# Engineering a nanobody against a DUF1659 protein

The surface covered on the target, a DUF1659 domain-containing protein from Facklamia, was formed mainly by a strand and a helix. The starting nanobody met the strand chiefly through CDR3 and the helix through CDR1 and CDR2, with framework residues reaching both.

Target sequence: MSQKTFKSGRLSLKSLDPESKKTSSVSLNGLTETATVDQVQGVKAAIDNLLDIPSQTVEGVYTYQFN

Starting nanobody: EVQLVESGGGLVQPGGSLRLSCAASGFTPGRVIFGWFRQAPGQEREFVAAILWSSGKTDYSDSAEGRFTISRDNAKNTVYLQMNSLKPEDTGVYFCARIKIAGGDGSSSVWGQGTQVTVSS

This is the structural model for those sequences.
């Protein structure tokens, strides 16, 4: 019997400085499969208040193990 | 490697105060954010407060605004959370996180082990 097992998730916030064209990112591990869009947007808003350039994208990166 | 150790949790009555500490070892100053998160049983970790180490700029969740204060001590590499007017819904394990702002695809966050805060009569 094969299984798809959730291992981990992380939240990735990415910013691009339009003048320098340089990128930066902020990553938080501990993202679960049950996190809602509202919860994610709340964390994004809080982090963005501290950044010089607010993040333009927010992504969830999930890792699964197949057994 | 950065290690974070939280302390200062405990049992307190509603309306009481606690001060949490997050001691950072192996920490290199730079573009880093320290955050406090809390987790009640059966719930996801919830953002409470954050501070940008370089400037001291802060942000708070709606539930923390006006009651909690995040601060830092540069000399001790320590972040604090002063919690006033505590309510039973503030009960949970409080985690400190160091969140690095990286160029390109980024570095992961570092979490402490957590400290228990219980607010009950």
């Amino acid at each position: 019997m094969s299984q798809k097992t959730f291992k981990s998730g992380r939240l990735s916030l990415k910013s691009l400085d339009p003048e320098s064209k340089k990128t930066s990112s902020v990553s938080l591990n501990g993202l679960t499969e049950t996190a809602t869009v509202d919860q994610v947007q709340g964390v994004k808003a809080a982090i963005d208040n501290l950044l010089d350039i607010p993040s333009q994208t927010v992504e969830g990166v999930y890792t699964y193990q197949f057994n | 490697e950065v290690q974070l150790v939280e302390s200062g949790g405990g049992l307190v009555q509603p309306g009481g105060s606690l001060r949490l500490s997050c001691a950072a070892s192996g920490f290199t100053p730079g573009r880093v954010i320290f955050g406090w998160f809390r987790q009640a049983p059966g719930q996801e970790r919830e953002f409470v407060a954050a501070i940008l180490w370089s400037s001291g700029k802060t942000d708070y969740s709606d539930s923390a605004e006006g009651r909690f204060t995040i601060s830092r001590d540069n000399a001790k590499n320590t972040v604090y959370l002063q919690m006033n007017s505590l309510k039973p819904e503030d009960t949970g394990v409080y985690f400190c996180a160091r969140i690095k702002i990286a160029g390109g695809d980024g570095s992961s966050s570092v979490w402490g082990q957590g400290t228990q805060v219980t607010v009950s009569s």

Every structure and effect described here came from computational prediction rather than measurement. Residues are numbered sequentially along each chain, not by an antibody scheme.

## I33L, G106N and S108G

Combining I33L, G106N and S108G was computed to be unfavorable relative to the start. In CDR1, I33 had rested against target I47 and L50, whereas leucine kept only L50, suggesting a poorer fit to the helix. Both CDR3 positions remained peripheral, and binder W111 lost its hydrogen bond to target N29. No single edit could be blamed.

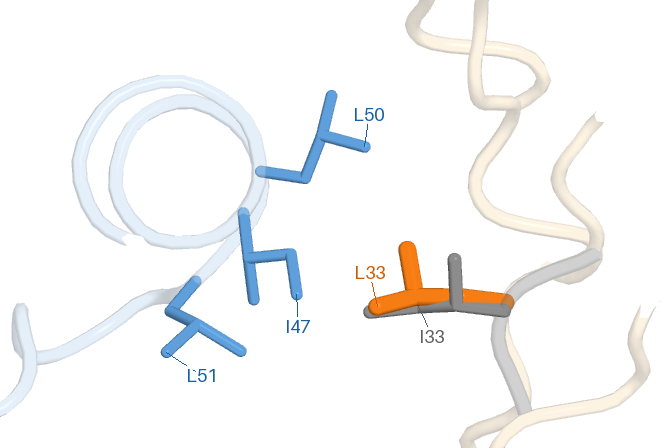
I33L near target I47, L50 and L51, with the old side chain gray, the new one orange and target residues blue. These views use one predicted model apiece and draw its polar contacts as dashes; the description keeps to bonds found in a majority of the models.

## L52Y, K57W and A102Q

The predicted effect of L52Y, K57W and A102Q was strongly negative. In CDR2, L52 and K57 had lain against target L50, with the lysine also hydrogen-bonding to the target N49 backbone. CDR3 residue A102 had paired backbones with target S25. The variant could not be placed reliably, leaving its contacts unknown.

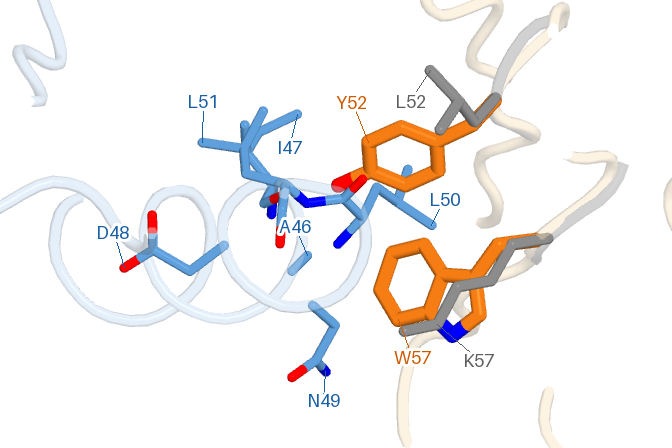
K57W and L52Y laid onto the earlier pose, beside target A46 through L51.

## L52F

On its own, L52F underperformed in silico. Phenylalanine only grazed target L50, where leucine had packed, and the salt bridge from binder R31 to target D52 disappeared. The rigid ring may have fitted poorly in this background.

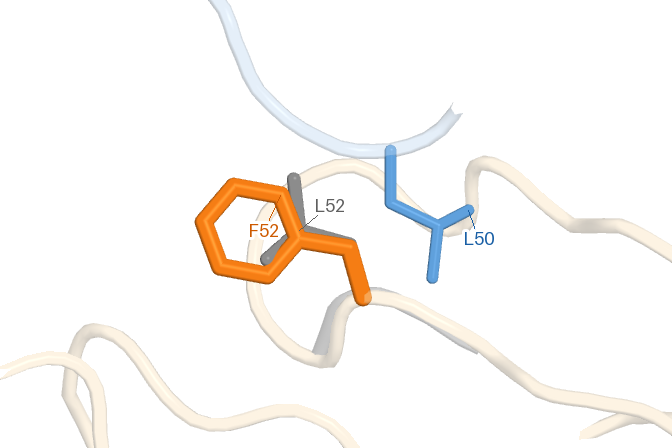
L52F beside target L50.

## D105G

The CDR3 edit D105G was computed to be neutral, so the start remained the current lead. A salt bridge to target K14 gave way to a hydrogen bond from the glycine backbone to target S25, which may have compensated.

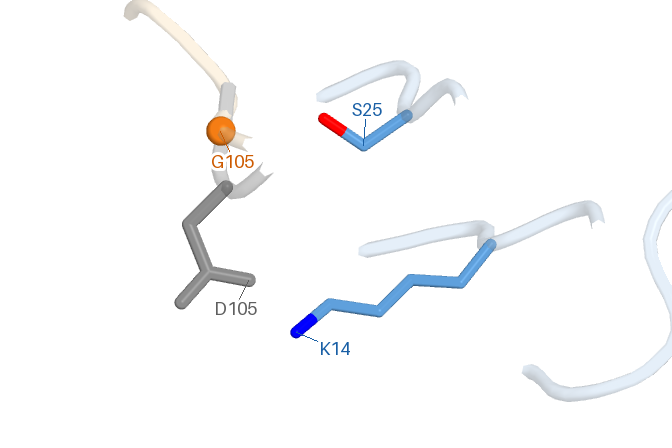
D105G with target K14 and S25.

## A50M and G104N

Together, A50M and G104N were expected to enhance affinity, and this variant became the current lead. In CDR2, alanine had scarcely reached target L50, while the longer methionine packed against target I47 and L50. Binder I33 and L52 also gained target L51. CDR3 position 104 lost its backbone hydrogen bond to target S25, and binder R31 lost its salt bridge. Fuller hydrophobic packing plausibly outweighed these losses, though neither edit was isolated.

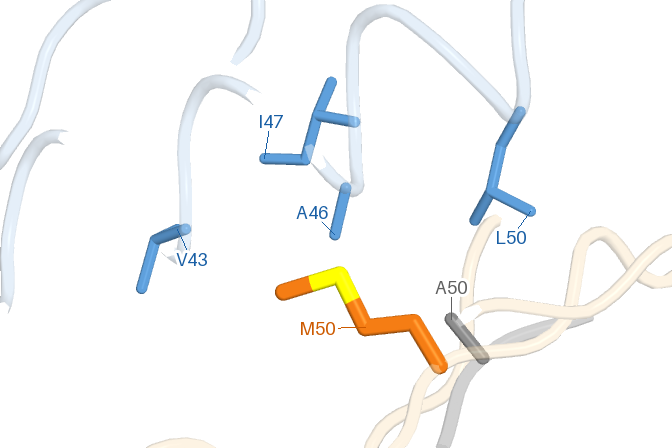
A50M facing target V43, A46, I47 and L50.

## K57N and S109L

The variant carrying K57N and S109L underperformed severely in silico and yielded no trustworthy pose. In the current lead, K57 had engaged target N49 and L50 and formed a salt bridge with target D52. S109, in CDR3, had touched target L28 and hydrogen-bonded to target N29. Losing either the long, charged lysine or the small serine with its hydroxyl could have been responsible.

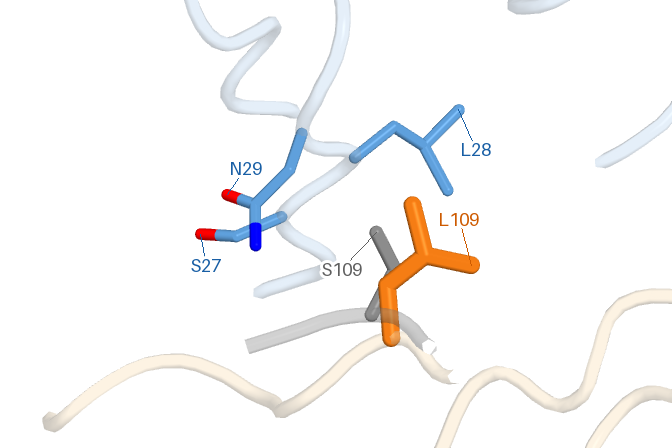
S109L near target S27, L28 and N29.

## I99M

I99M had a positive predicted effect and was carried forward. In the current lead, this CDR3 isoleucine had packed only against target L28, while methionine spanned target V26 and L28, probably helped by its longer, unbranched chain. The binder G103 backbone gained a hydrogen bond to target T23, although binder I33 and L52 lost target L51.

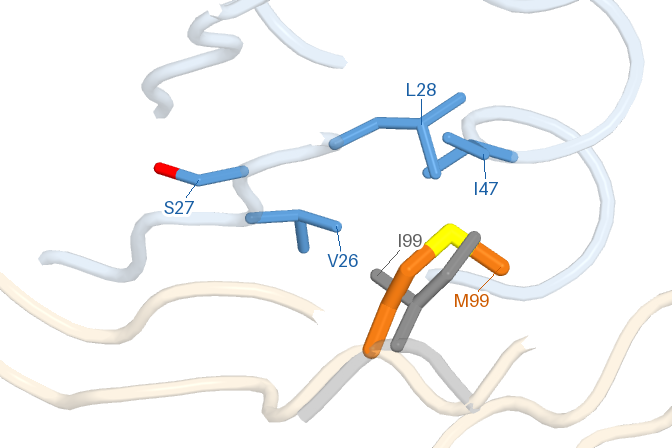
I99M among target V26, S27, L28 and I47.

## S108Y and S109T

Pairing S108Y with S109T was computed to be highly unfavorable. CDR3 position 108 still only brushed target N29. T109 packed against target L28 and N29 and bonded to the strand's backbone, but lacked some of serine's hydrogen bonds to target N29. The added methyl may have disturbed that network, though the tyrosine could also have contributed.

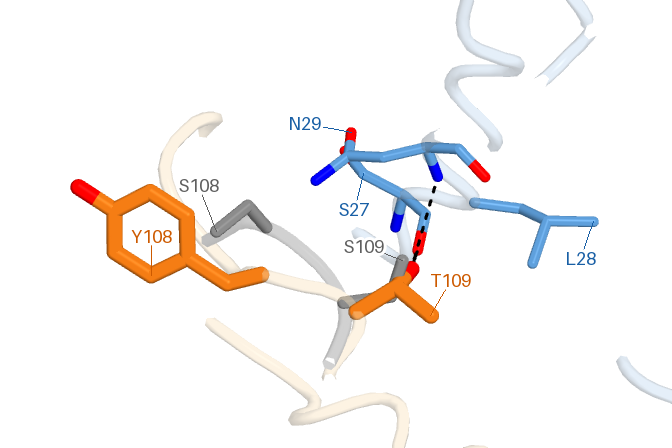
S108Y and S109T alongside target S27, L28 and N29.

## F34Y, G103D and N104G

With F34Y, G103D and N104G, the nanobody outperformed the current lead in silico and replaced it. Restored to glycine, CDR3 position 104 made backbone hydrogen bonds to target T23 and S25, while position 103 gave up its bond to T23. Binder S107 gained contacts with target S25 and V26, and binder I101 lost target L51. CDR1 position 34 made no lasting contact before or after. Glycine's flexibility may have helped the loop follow the strand, but the edits were not separated.

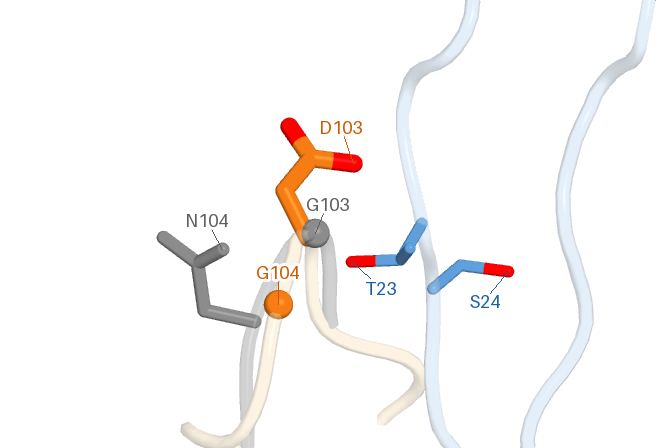
G103D and N104G next to target T23 and S24.

## M99D

M99D was expected to reduce affinity sharply. Aspartate still lay against target V26 and L28, but binder S107 lost its hold on target S25 and V26. The likely cost was burying a charge: a carboxylate must shed water there, and nonpolar side chains offer no replacement hydrogen bonds.

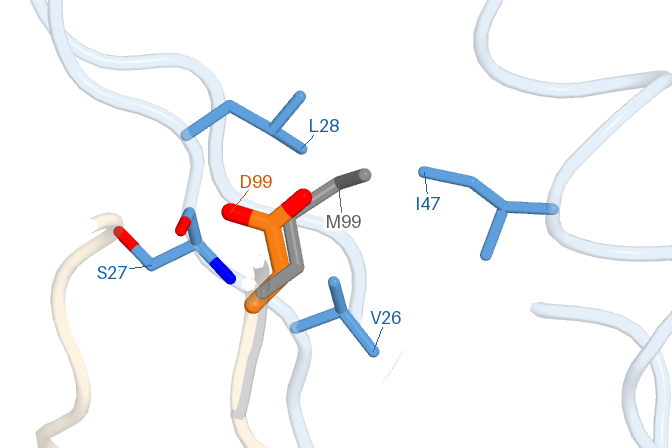
M99D among target V26, S27, L28 and I47.

## D59N, A97S and A102L

Little change was predicted for D59N, A97S and A102L, which were not kept. CDR2 position 59 retained target A46 and N49, and CDR3 position 97 still skimmed target L28. Binder position 102 preserved its bond to target S25, as suits an interaction between backbones.

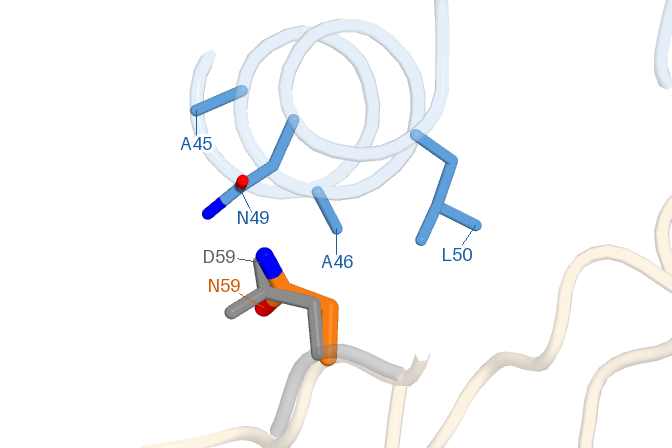
D59N near target A45, A46, N49 and L50.

## M50A and K100E

The M50A and K100E variant matched the current lead in silico without replacing it. Alanine surrendered methionine's packing against target A46 and I47, while CDR3 position 100 stayed at the fringe of the strand despite its reversed charge. Either methionine was dispensable here or glutamate offset its loss.

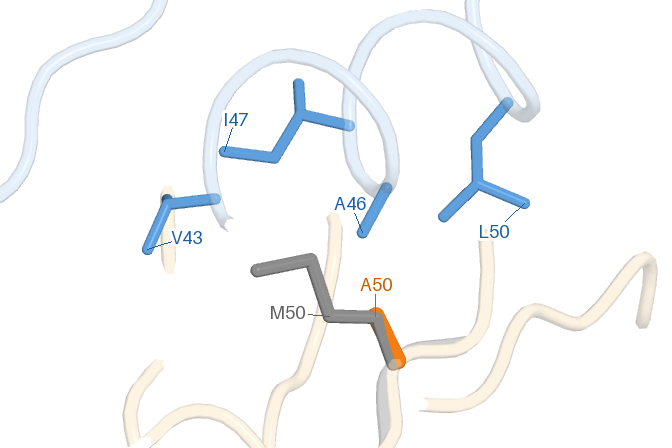
M50A facing target V43, A46, I47 and L50.

## A97I

A97I had a negligible predicted effect and was set aside. The larger side chain packed against target L28, and framework F37 reached target V43. However, binder S109 lost its packing with target L28, suggesting an even exchange.

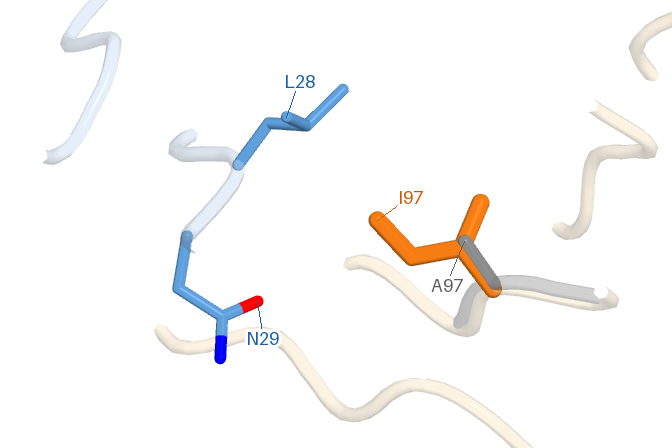
A97I beside target L28 and N29.

## L52S

Affinity was expected to stay about the same with L52S, and leucine was retained. The small, polar serine hardly reached target L50, while binder M99 gained target I47 and binder I101 gained target L51. These contacts may have made up the difference.

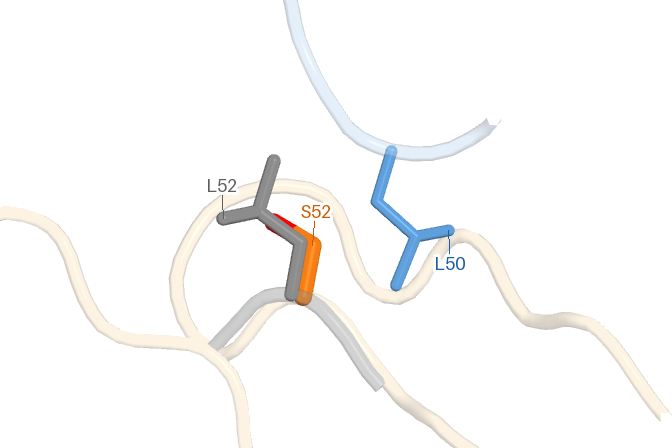
L52S beside target L50.

## M50V and L52Y

M50V with L52Y was computed to be neutral and was not adopted. Valine packed against target A46 and L50 instead of A46 and I47, and tyrosine maintained leucine's contact with target L50. An aromatic ring was thus tolerated at binder position 52, perhaps because its smaller neighbor left room.

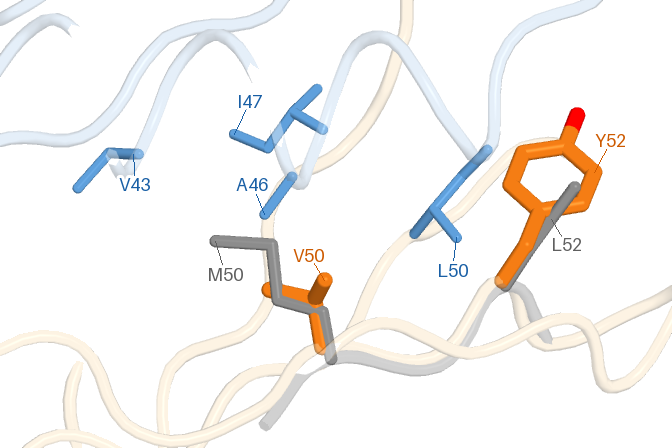
M50V and L52Y with target V43, A46, I47 and L50.

## P29K and W53I

P29K and W53I made no appreciable difference in silico and were dropped. Neither position, in CDR1 and CDR2 respectively, held a stable contact with the target before or after.

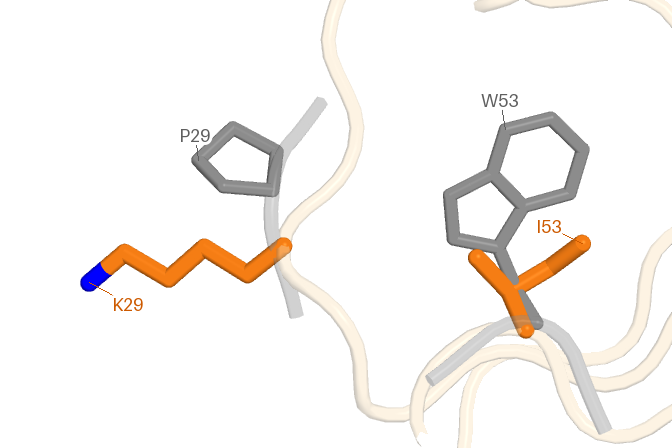
P29K and W53I, with no target residue close enough to draw.

## D59N

For D59N alone, the predicted effect was neutral, and the current lead stood. Asparagine kept the packing against target A46 and N49 and added a hydrogen bond to the A46 backbone, without evident benefit.

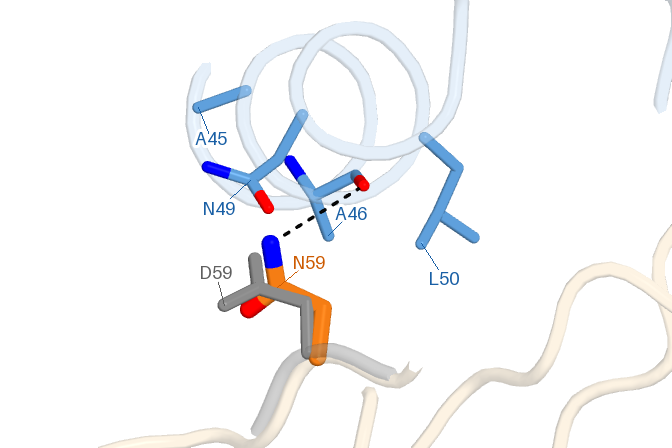
D59N alongside target A45, A46, N49 and L50.

## The final design and what the target favors

The best design carried F34Y, A50M, I99M and G103D, with G104N reverted, and it far outperformed the start in silico.

Final nanobody: EVQLVESGGGLVQPGGSLRLSCAASGFTPGRVIYGWFRQAPGQEREFVAMILWSSGKTDYSDSAEGRFTISRDNAKNTVYLQMNSLKPEDTGVYFCARMKIADGDGSSSVWGQGTQVTVSS

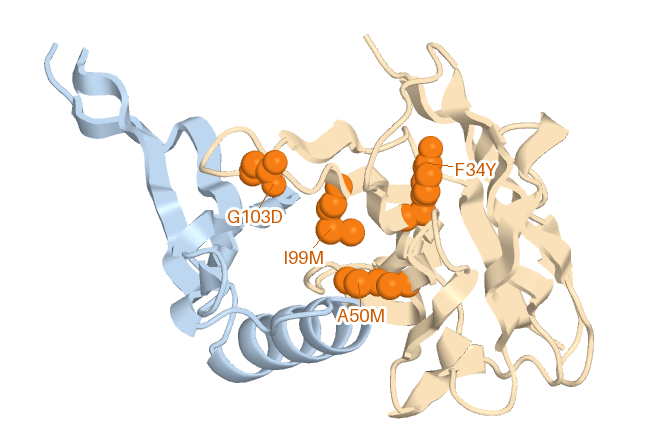
The final complex, with the target pale blue, the binder pale orange and side chains that differ from the start as orange spheres.

Along the target strand, the predictions favored a flexible hydrophobic side chain at binder position 99, against target V26 and L28. Methionine there was the only gain traced to a single edit. In the confidently modelled final complex, binder A102 and G104 paired backbones with target S25 and T23, while binder S107, S109 and W111 supplied further hydrogen bonds along the strand. Framework F37 covered target L28, and framework E44 bonded to target T32 and T34.

On the helix side, the favored design laid binder I33, F47, M50 and L52 over target A46, I47 and L50, with binder K57 bonding to the target N49 backbone. Nonpolar side chains suited this patch, although binder positions 50 and 52 also accepted smaller residues, including serine at 52. Binder positions 59, 97, 102 and 105 tolerated the edits tried there in at least one background.

The predictions argued against aspartate at binder position 99 and, in the starting background, phenylalanine at 52. They also favored keeping binder I33, the long, charged K57 and the small, polar S109, though these were only ever changed alongside other edits.